# Tuning a nanobody against Imm1

The target was the immunity protein Imm1 from Intrasporangiaceae, or possibly one domain of it. The site combined strands bearing hydrophobic and aromatic side chains with loops carrying several acidic residues.

Target sequence: MGETWSMLDDERTLDGTEAAALVSAHVDGGRLTTYFQSDRGRLLTVVSNGVRAMVVLMDGAGDAGEHAVSPGAAGSSDGYVLENGQVDTYEDSDTIPLADAVAAVRSIIDDGGPPSGASWSVDR

Starting nanobody: QVQLQESGGGLVQAGGSLRLSCAASGNISSFLLIGWYRQAPGKEREFVAGILGEFLLYADSVKGRFTISRDNAKNTVYLQMNSLKPEDTAVYYCAAYSLRGYRWYWGQGTQVTVSS

Co-folded model of the target and the binder:
Amino acid sequence: MGETWSMLDDERTLDGTEAAALVSAHVDGGRLTTYFQSDRGRLLTVVSNGVRAMVVLMDGAGDAGEHAVSPGAAGSSDGYVLENGQVDTYEDSDTIPLADAVAAVRSIIDDGGPPSGASWSVDR
Amino acid sequence: QVQLQESGGGLVQAGGSLRLSCAASGNISSFLLIGWYRQAPGKEREFVAGILGEFLLYADSVKGRFTISRDNAKNTVYLQMNSLKPEDTAVYYCAAYSLRGYRWYWGQGTQVTVSS
Repeated sequence: MGETWSMLDDERTLDGTEAAALVSAHVDGGRLTTYFQSDRGRLLTVVSNGVRAMVVLMDGAGDAGEHAVSPGAAGSSDGYVLENGQVDTYEDSDTIPLADAVAAVRSIIDDGGPPSGASWSVDR
Repeated sequence: QVQLQESGGGLVQAGGSLRLSCAASGNISSFLLIGWYRQAPGKEREFVAGILGEFLLYADSVKGRFTISRDNAKNTVYLQMNSLKPEDTAVYYCAAYSLRGYRWYWGQGTQVTVSS
């Protein structure tokens, strides 16, 4: 009876393993942005450049939420592609390696929150 | 620096319609989320409608009555409000969330008053 998640445009409920696999498959196929929504109104956004990802978790529309960070990382990376095709640059400290983003998706969906020890900035 | 300017508010009778506009000084397609929020006297600000990527999101209280849209060429987001009720009375704010600073940008608000 826990929180259930699906991709934003799909009614099919996903567990964390399925969602993580979808993010990986999307990135491999050139679809660099994936959105998930829960039955409690939470939004999970993953925007990748193929090697890193911007990961944002919101309690709902209107919530500034929180995003995954890499403390101490320097510099920025290009090639983050939003759903509408816009290409962004983000600081490496405000993104995480793609493998870690995939793990975060799994944990958020299966366990309700990011993995233990993960670093996140609360933006609200 | 992004600036948002609402227009289109006013006084309307219950059952009537209004269309709100939000003109942005920056490229509105660059926001993760852009939309409308409202605050009635003595109440917390609440989400009304928004655009996340290509998806339209609505609060349950406005579904079927309000329609959000955007015109990227005009850098403008619209809120068409139909079948207005007195409980829709509020200051309506345009707001946008940017991944390029993890912050919300807010307009000054426009008053909507629905009389019975």

All structures and binding outcomes here were computed, not measured. Residues are numbered sequentially along each chain, not by an antibody scheme. Every mutation was in the nanobody, and each mutant was made from and compared with the running best, initially the starting design.

## Mutant 1

With threonine in place of Ser29, in CDR1, predicted binding was essentially unchanged. Both residues hydrogen-bonded to target Asn84 through their backbone, which probably made the extra methyl group irrelevant. The starting design stayed.

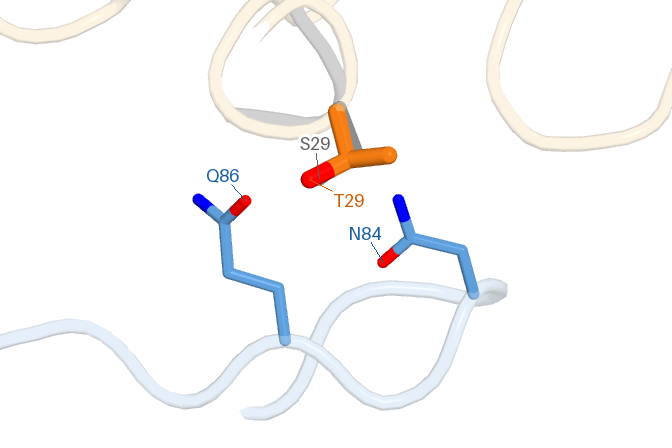
Threonine in place of Ser29 near target Asn84 and Gln86, with the old side chain gray, the new one orange and the target blue. Only one of the repeated predictions is pictured each time, with dashes for its possible hydrogen bonds; some don't hold up in repeat predictions, and the text doesn't count them.

## Mutant 2

Leucine in place of Ser30, also in CDR1, was classed as neutral for predicted affinity and was not kept. A backbone hydrogen bond to target Gln86 gave way to packing against the same residue, apparently an even trade.

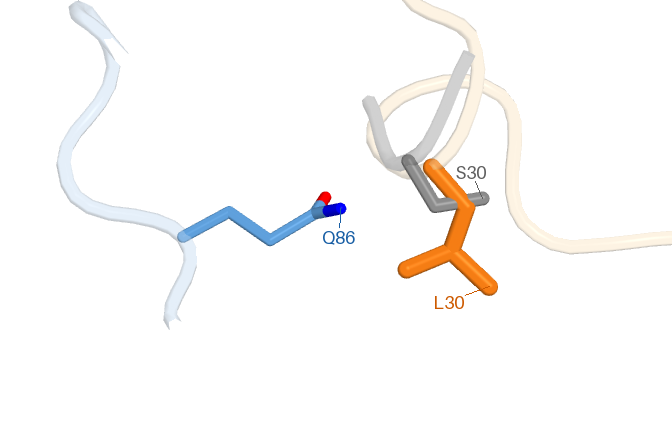
Leucine in place of Ser30, beside target Gln86.

## Mutant 3

For glutamine in place of Ser29 and leucine in place of Arg100, the prediction in a word was neutral. Gln29 preserved the backbone bond to target Asn84. In CDR3, Leu100 gave up a salt bridge to target Asp88 but leaned against target Tyr90, perhaps compensating. Neither mutation was retained.

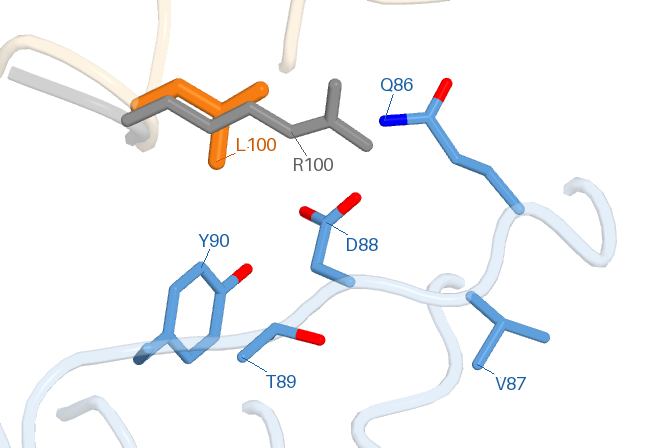
Leucine in place of Arg100, near target Asp88, Thr89 and Tyr90.

## Mutant 4

With phenylalanine in place of Leu52, leucine in place of Tyr97 and tyrosine in place of Leu99, predicted binding deteriorated sharply. Phe52, in CDR2, still met target Leu8, Tyr35 and Leu43. In CDR3, Tyr99 reached beyond target Tyr90 to Val47, Met54 and Leu82, but Leu97 lost the tyrosine's packing against target Met58 and Ala64 and its bond to the Ala64 backbone. Framework Tyr37 also lost its bond to the backbone of target Gly62. Weaker hold on that loop may have outweighed the gains, and the mutant was dropped.

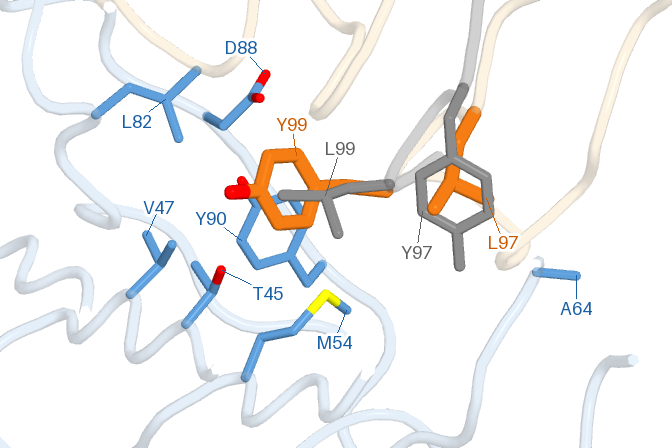
Tyrosine in place of Leu99 and leucine in place of Tyr97, with target Val47, Met54, Ala64, Leu82 and Tyr90.

## Mutant 5

The mutant with lysine in place of Glu54, histidine in place of Tyr97 and isoleucine in place of Leu99 showed reduced predicted binding. Lys54, in CDR2, replaced a backbone bond to target Glu83 with a salt bridge, and Ile99 added target Met54. His97, however, held only target Met58, letting go of Ala64. An attractive charge pair was not enough, and the set was discarded.

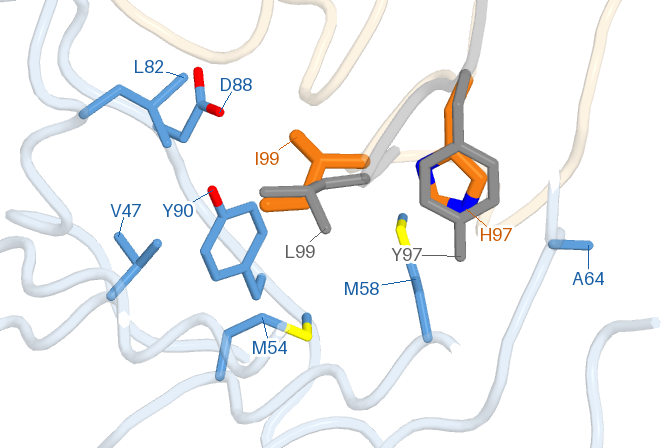
Isoleucine in place of Leu99 and histidine in place of Tyr97, with target Met54, Met58, Ala64 and Tyr90.

## Mutant 6

Isoleucine in place of Leu99, now alone, was classed as lowering predicted affinity and was rejected. It kept target Tyr90 and added Met54 and Val56, so the contacts did not explain the loss. Branching close to the backbone may have suited this loop poorly.

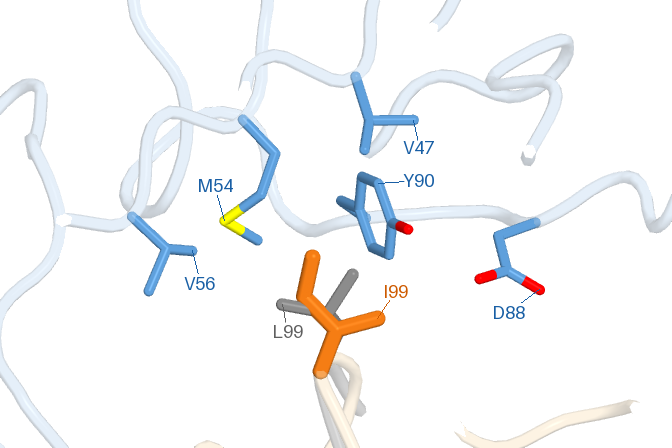
Isoleucine in place of Leu99, among target Met54, Val56 and Tyr90.

## Mutant 7

I would sum up leucine in place of Asn27 as neutral in the prediction. Neither residue at this CDR1 position engaged the target consistently, and the starting design stood.

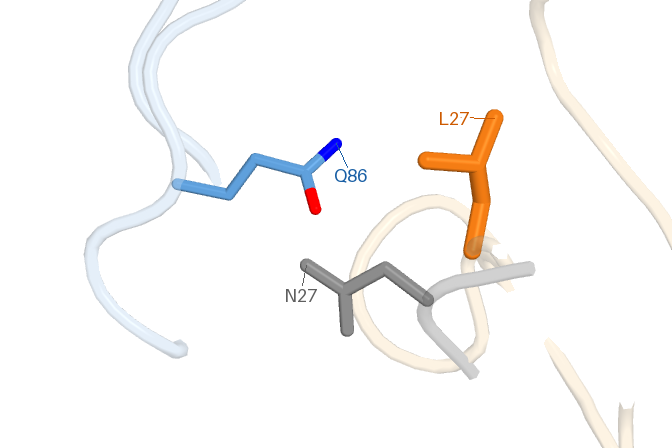
Leucine in place of Asn27, with target Gln86.

## Mutant 8

With arginine in place of Leu33 and lysine in place of Tyr97, predicted binding fell steeply. No reliable bound arrangement emerged, so new contacts could not be read. The original residues, in CDR1 and CDR3, had covered target Ala61, Met58 and Ala64, a nonpolar patch probably ill suited to two positive charges. Both mutations were dropped.

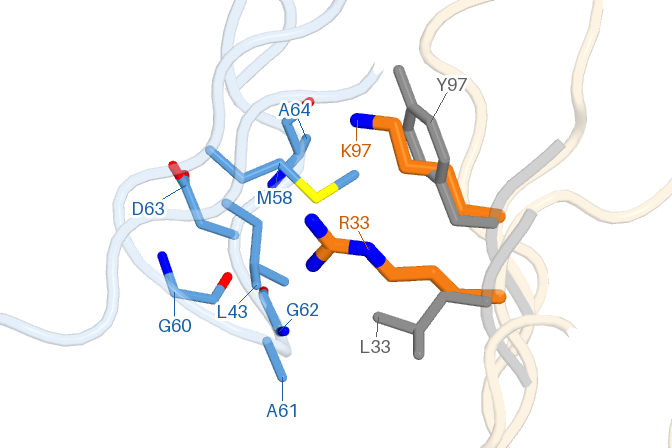
Lysine in place of Tyr97 and arginine in place of Leu33, laid onto the earlier design's pose near target Met58, Ala61 and Ala64.

## Mutant 9

The mutant with glutamine in place of Asn27, asparagine in place of Leu32 and histidine in place of Tyr102 showed little change in predicted binding. Gln27 stayed clear of the target. Asn32, in CDR1, exchanged packing against target Tyr35 and Thr45 for a hydrogen bond to Tyr35. His102, in CDR3, kept target Met54, His67 and Asp123 but lost Asp94. These polar replacements were tolerated together, though not kept.

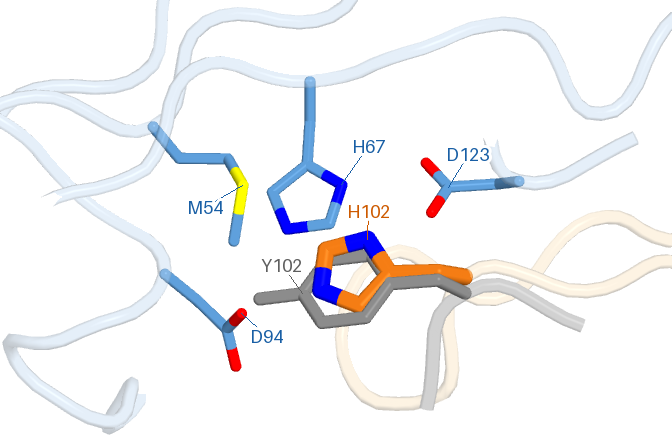
Histidine in place of Tyr102, with target Met54, His67, Asp94 and Asp123.

## Mutant 10

Proline in place of both Phe55 and Arg100 was classed as reducing predicted affinity. In CDR2, Pro55 retained target Leu8 and Tyr35 but no longer reached Asp9 or Glu83. Pro100 lost the salt bridge to target Asp88 and only grazed Tyr90. Shorter reach and a constrained backbone could both have mattered, and the pair was set aside.

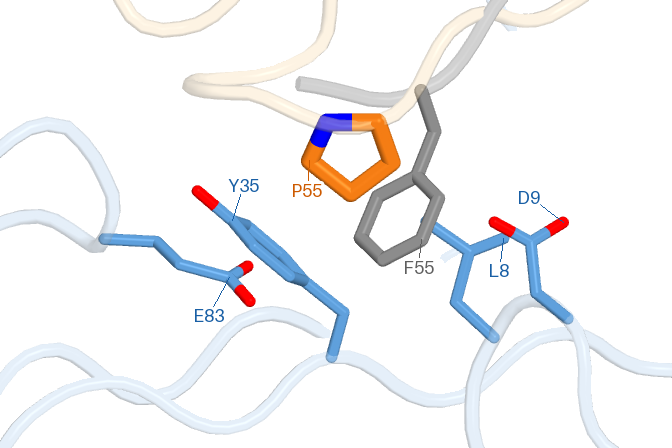
Proline in place of Phe55, near target Leu8, Asp9, Tyr35 and Glu83.

## Mutant 11

For lysine in place of Arg100 and phenylalanine in place of Tyr102, the one-word prediction was better. Lys100 rested against target Asp88 without the salt bridge, while Phe102 kept the tyrosine's partners, target Met54, His67, Asp94 and Asp123. The hydroxyl seemed dispensable, but the contacts offered no clear reason for the gain. This mutant became the running best.

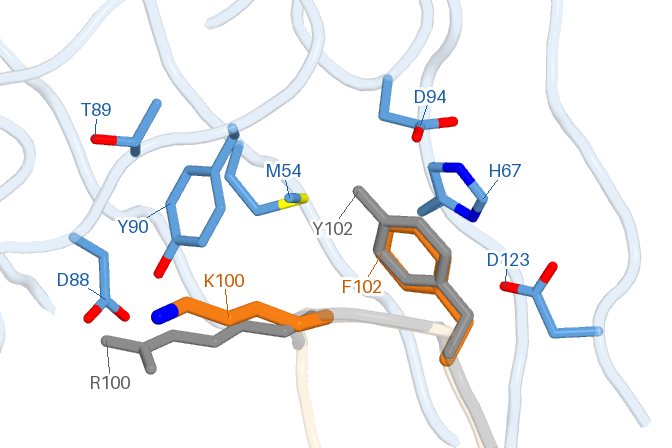
Phenylalanine in place of Tyr102 and lysine in place of Arg100, with target Met54, His67, Asp88, Asp94 and Asp123.

## Mutant 12

With alanine in place of Leu52, isoleucine in place of Phe55 and phenylalanine in place of Leu99, predicted binding deteriorated. Ala52 lost target Leu8 and Leu43 and only brushed Tyr35 and Glu83, while Ile55 held just target Leu8 and Asp9. Phe99 spread beyond target Met54 and Tyr90 to Val47, Val56 and Leu82. Thinner CDR2 packing may have cost more than the ring added, and none was kept.

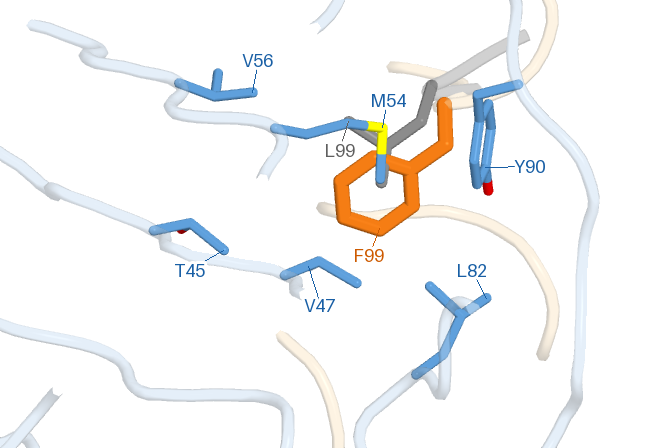
Phenylalanine in place of Leu99, among target Val47, Met54, Val56, Leu82 and Tyr90.

## Mutant 13

The mutant with tyrosine in place of Phe55, arginine in place of Lys100 and tyrosine in place of Trp104 showed improved predicted binding. Tyr55 retained target Leu8, Asp9, Tyr35 and Glu83, and the restored Arg100 had no stable partner. In CDR3, Tyr104 covered target Gly62, Asp63 and Ala64 as tryptophan had, but bonded to the backbone of Gly62 instead of Asp63. No single mutation could be credited, and all three entered the running best.

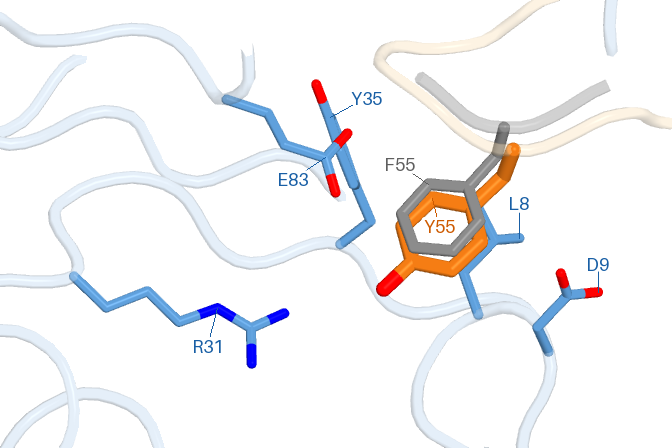
Tyrosine in place of Phe55, with target Leu8, Asp9, Arg31, Tyr35 and Glu83.

## Mutant 14

Lysine in place of Leu57, in CDR2, was classed as neutral for predicted affinity and was not adopted. It swapped nonpolar contact with target Leu8 for a hydrogen bond to target Gln37, suggesting that either chemistry could serve here.

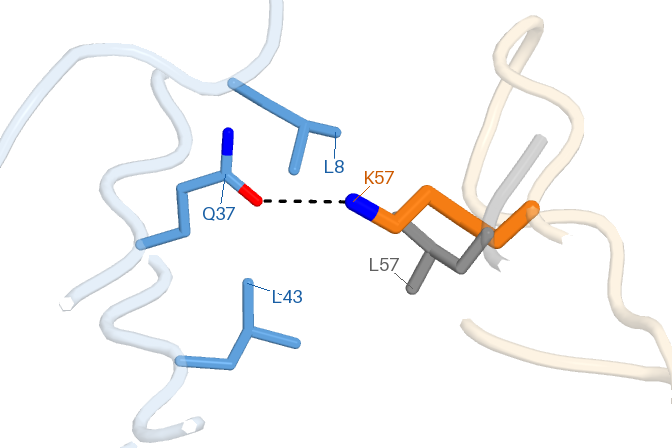
Lysine in place of Leu57, near target Leu8, Gln37 and Leu43.

## Mutant 15

For tyrosine in place of both Leu32 and Leu57, plus arginine in place of Leu99, the prediction was much worse. Tyr57 stayed against target Leu8, but Tyr32 moved from target Tyr35 and Thr45 to Val47 and Leu82. Arg99 made only glancing contact with target Leu82, Asp88 and Tyr90, where leucine had sat against Tyr90. A charge beside this hydrophobic patch was a plausible cause, though not isolated. The mutant was discarded.

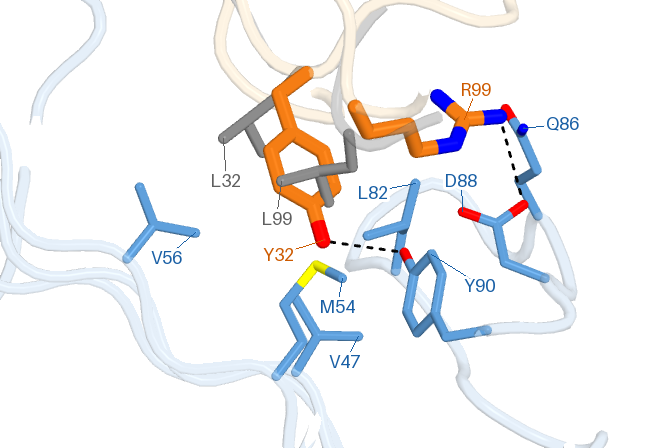
Arginine in place of Leu99 and tyrosine in place of Leu32, with target Val47, Leu82, Asp88 and Tyr90.

## Mutant 16

With threonine in place of Ser30, predicted binding held steady. Serine had by now only skimmed target Gln86, whereas threonine packed against it and made a backbone hydrogen bond. As with leucine earlier, this contact seemed to matter little, and serine stayed.

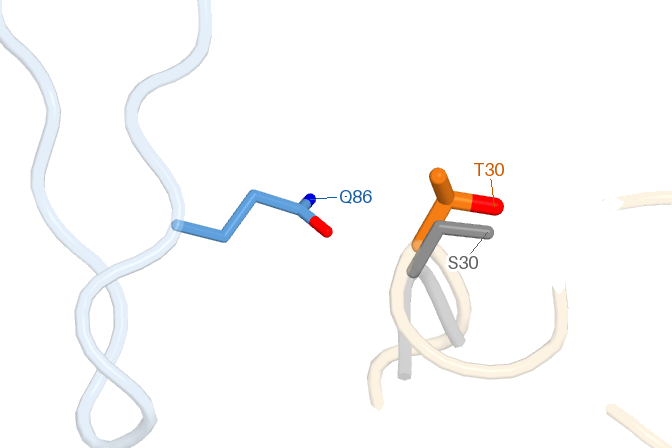
Threonine in place of Ser30, beside target Gln86.

## Mutant 17

The mutant with leucine in place of Tyr97 showed reduced predicted binding and was rejected. Leucine lost target Ala64 and scarcely reached Met58, and the binder's Tyr104 lost its bond to target Gly62. This isolated mutation suggested that the tyrosine was needed to span the gap between strand and loop.

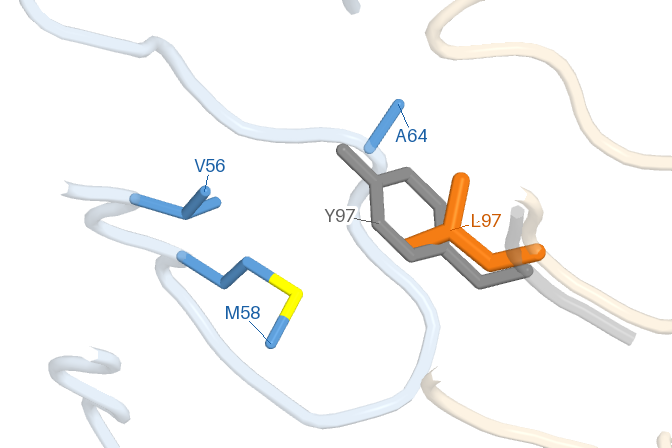
Leucine in place of Tyr97, near target Val56, Met58 and Ala64.

## Mutant 18

Leucine in place of Phe31, in CDR1, was classed as enhancing predicted affinity. Phenylalanine had made no lasting contact and leucine merely brushed target Glu83, so the effect was probably indirect. The binder's Ser29 switched its hydrogen bonding from target Asn84 to Asp88, Ser30 met target Tyr90, and Gly53 made a backbone bond to target Glu83, while Leu32 left target Tyr35 and Thr45. This apparently reseated mutant became the running best.

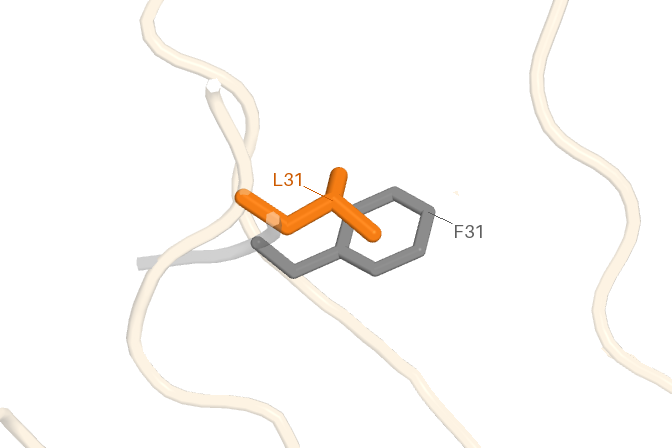
Leucine in place of Phe31, with no target residue close enough to be drawn.

## Mutant 19

For aspartate in place of Ser29, valine in place of Leu99 and tyrosine in place of Arg100, the prediction in a word was worse. Asp29 made a backbone bond to target Gln86 but lost serine's bond to Asp88, which its charge may have repelled. Val99 kept target Met54 and Tyr90 but lost Leu82. Tyr100 kept target Tyr90 while forfeiting the salt bridge to Asp88 and a bond to the Thr89 backbone, both made by arginine in the running best. None was retained.

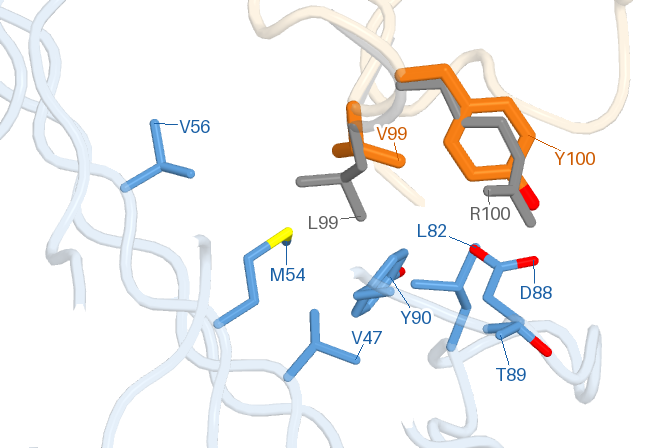
Valine in place of Leu99 and tyrosine in place of Arg100, with target Met54, Leu82, Asp88, Thr89 and Tyr90.

## The best design and what the target favored

Mutant 18 was the overall best, with a confidently modelled interface and far better predicted binding than the start. It carried leucine in place of Phe31, tyrosine in place of Phe55, phenylalanine in place of Tyr102 and tyrosine in place of Trp104.

Final nanobody: QVQLQESGGGLVQAGGSLRLSCAASGNISSLLLIGWYRQAPGKEREFVAGILGEYLLYADSVKGRFTISRDNAKNTVYLQMNSLKPEDTAVYYCAAYSLRGFRYYWGQGTQVTVSS

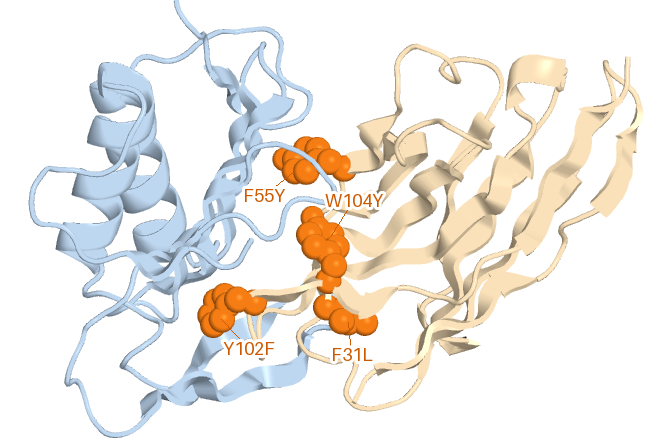
The final complex, with the target pale blue, the binder pale orange and side chains that differ from the start as orange spheres.

The predictions favored a largely aromatic and hydrophobic binding surface. In CDR3, they favored tyrosine at 97 across target Val56, Met58 and Ala64, and leucine at 99 against target Met54, Leu82 and Tyr90. Phe102 supplied a ring beside target His67, and Tyr104 held the target's Ala61 to Ala64 loop together with the binder's Leu33, Tyr37 and Phe47. In CDR2, Leu52 and an aromatic residue at 55 covered target Leu8 and Tyr35.

In CDR1, the predictions preferred leucine to phenylalanine at 31, while positions 27 and 30 were permissive, as was 57 in CDR2. Ser29 and Arg100 ended up paired with target Asp88, although that salt bridge was not essential.

The predictions argued most clearly against replacing Tyr97 or Leu99, since every mutant that did so fared worse, even when it gained contacts. On evidence from combined mutations only, they also disfavored shrinking 52 and 55, introducing prolines at 55 and 100, and placing positive charges against the nonpolar patches.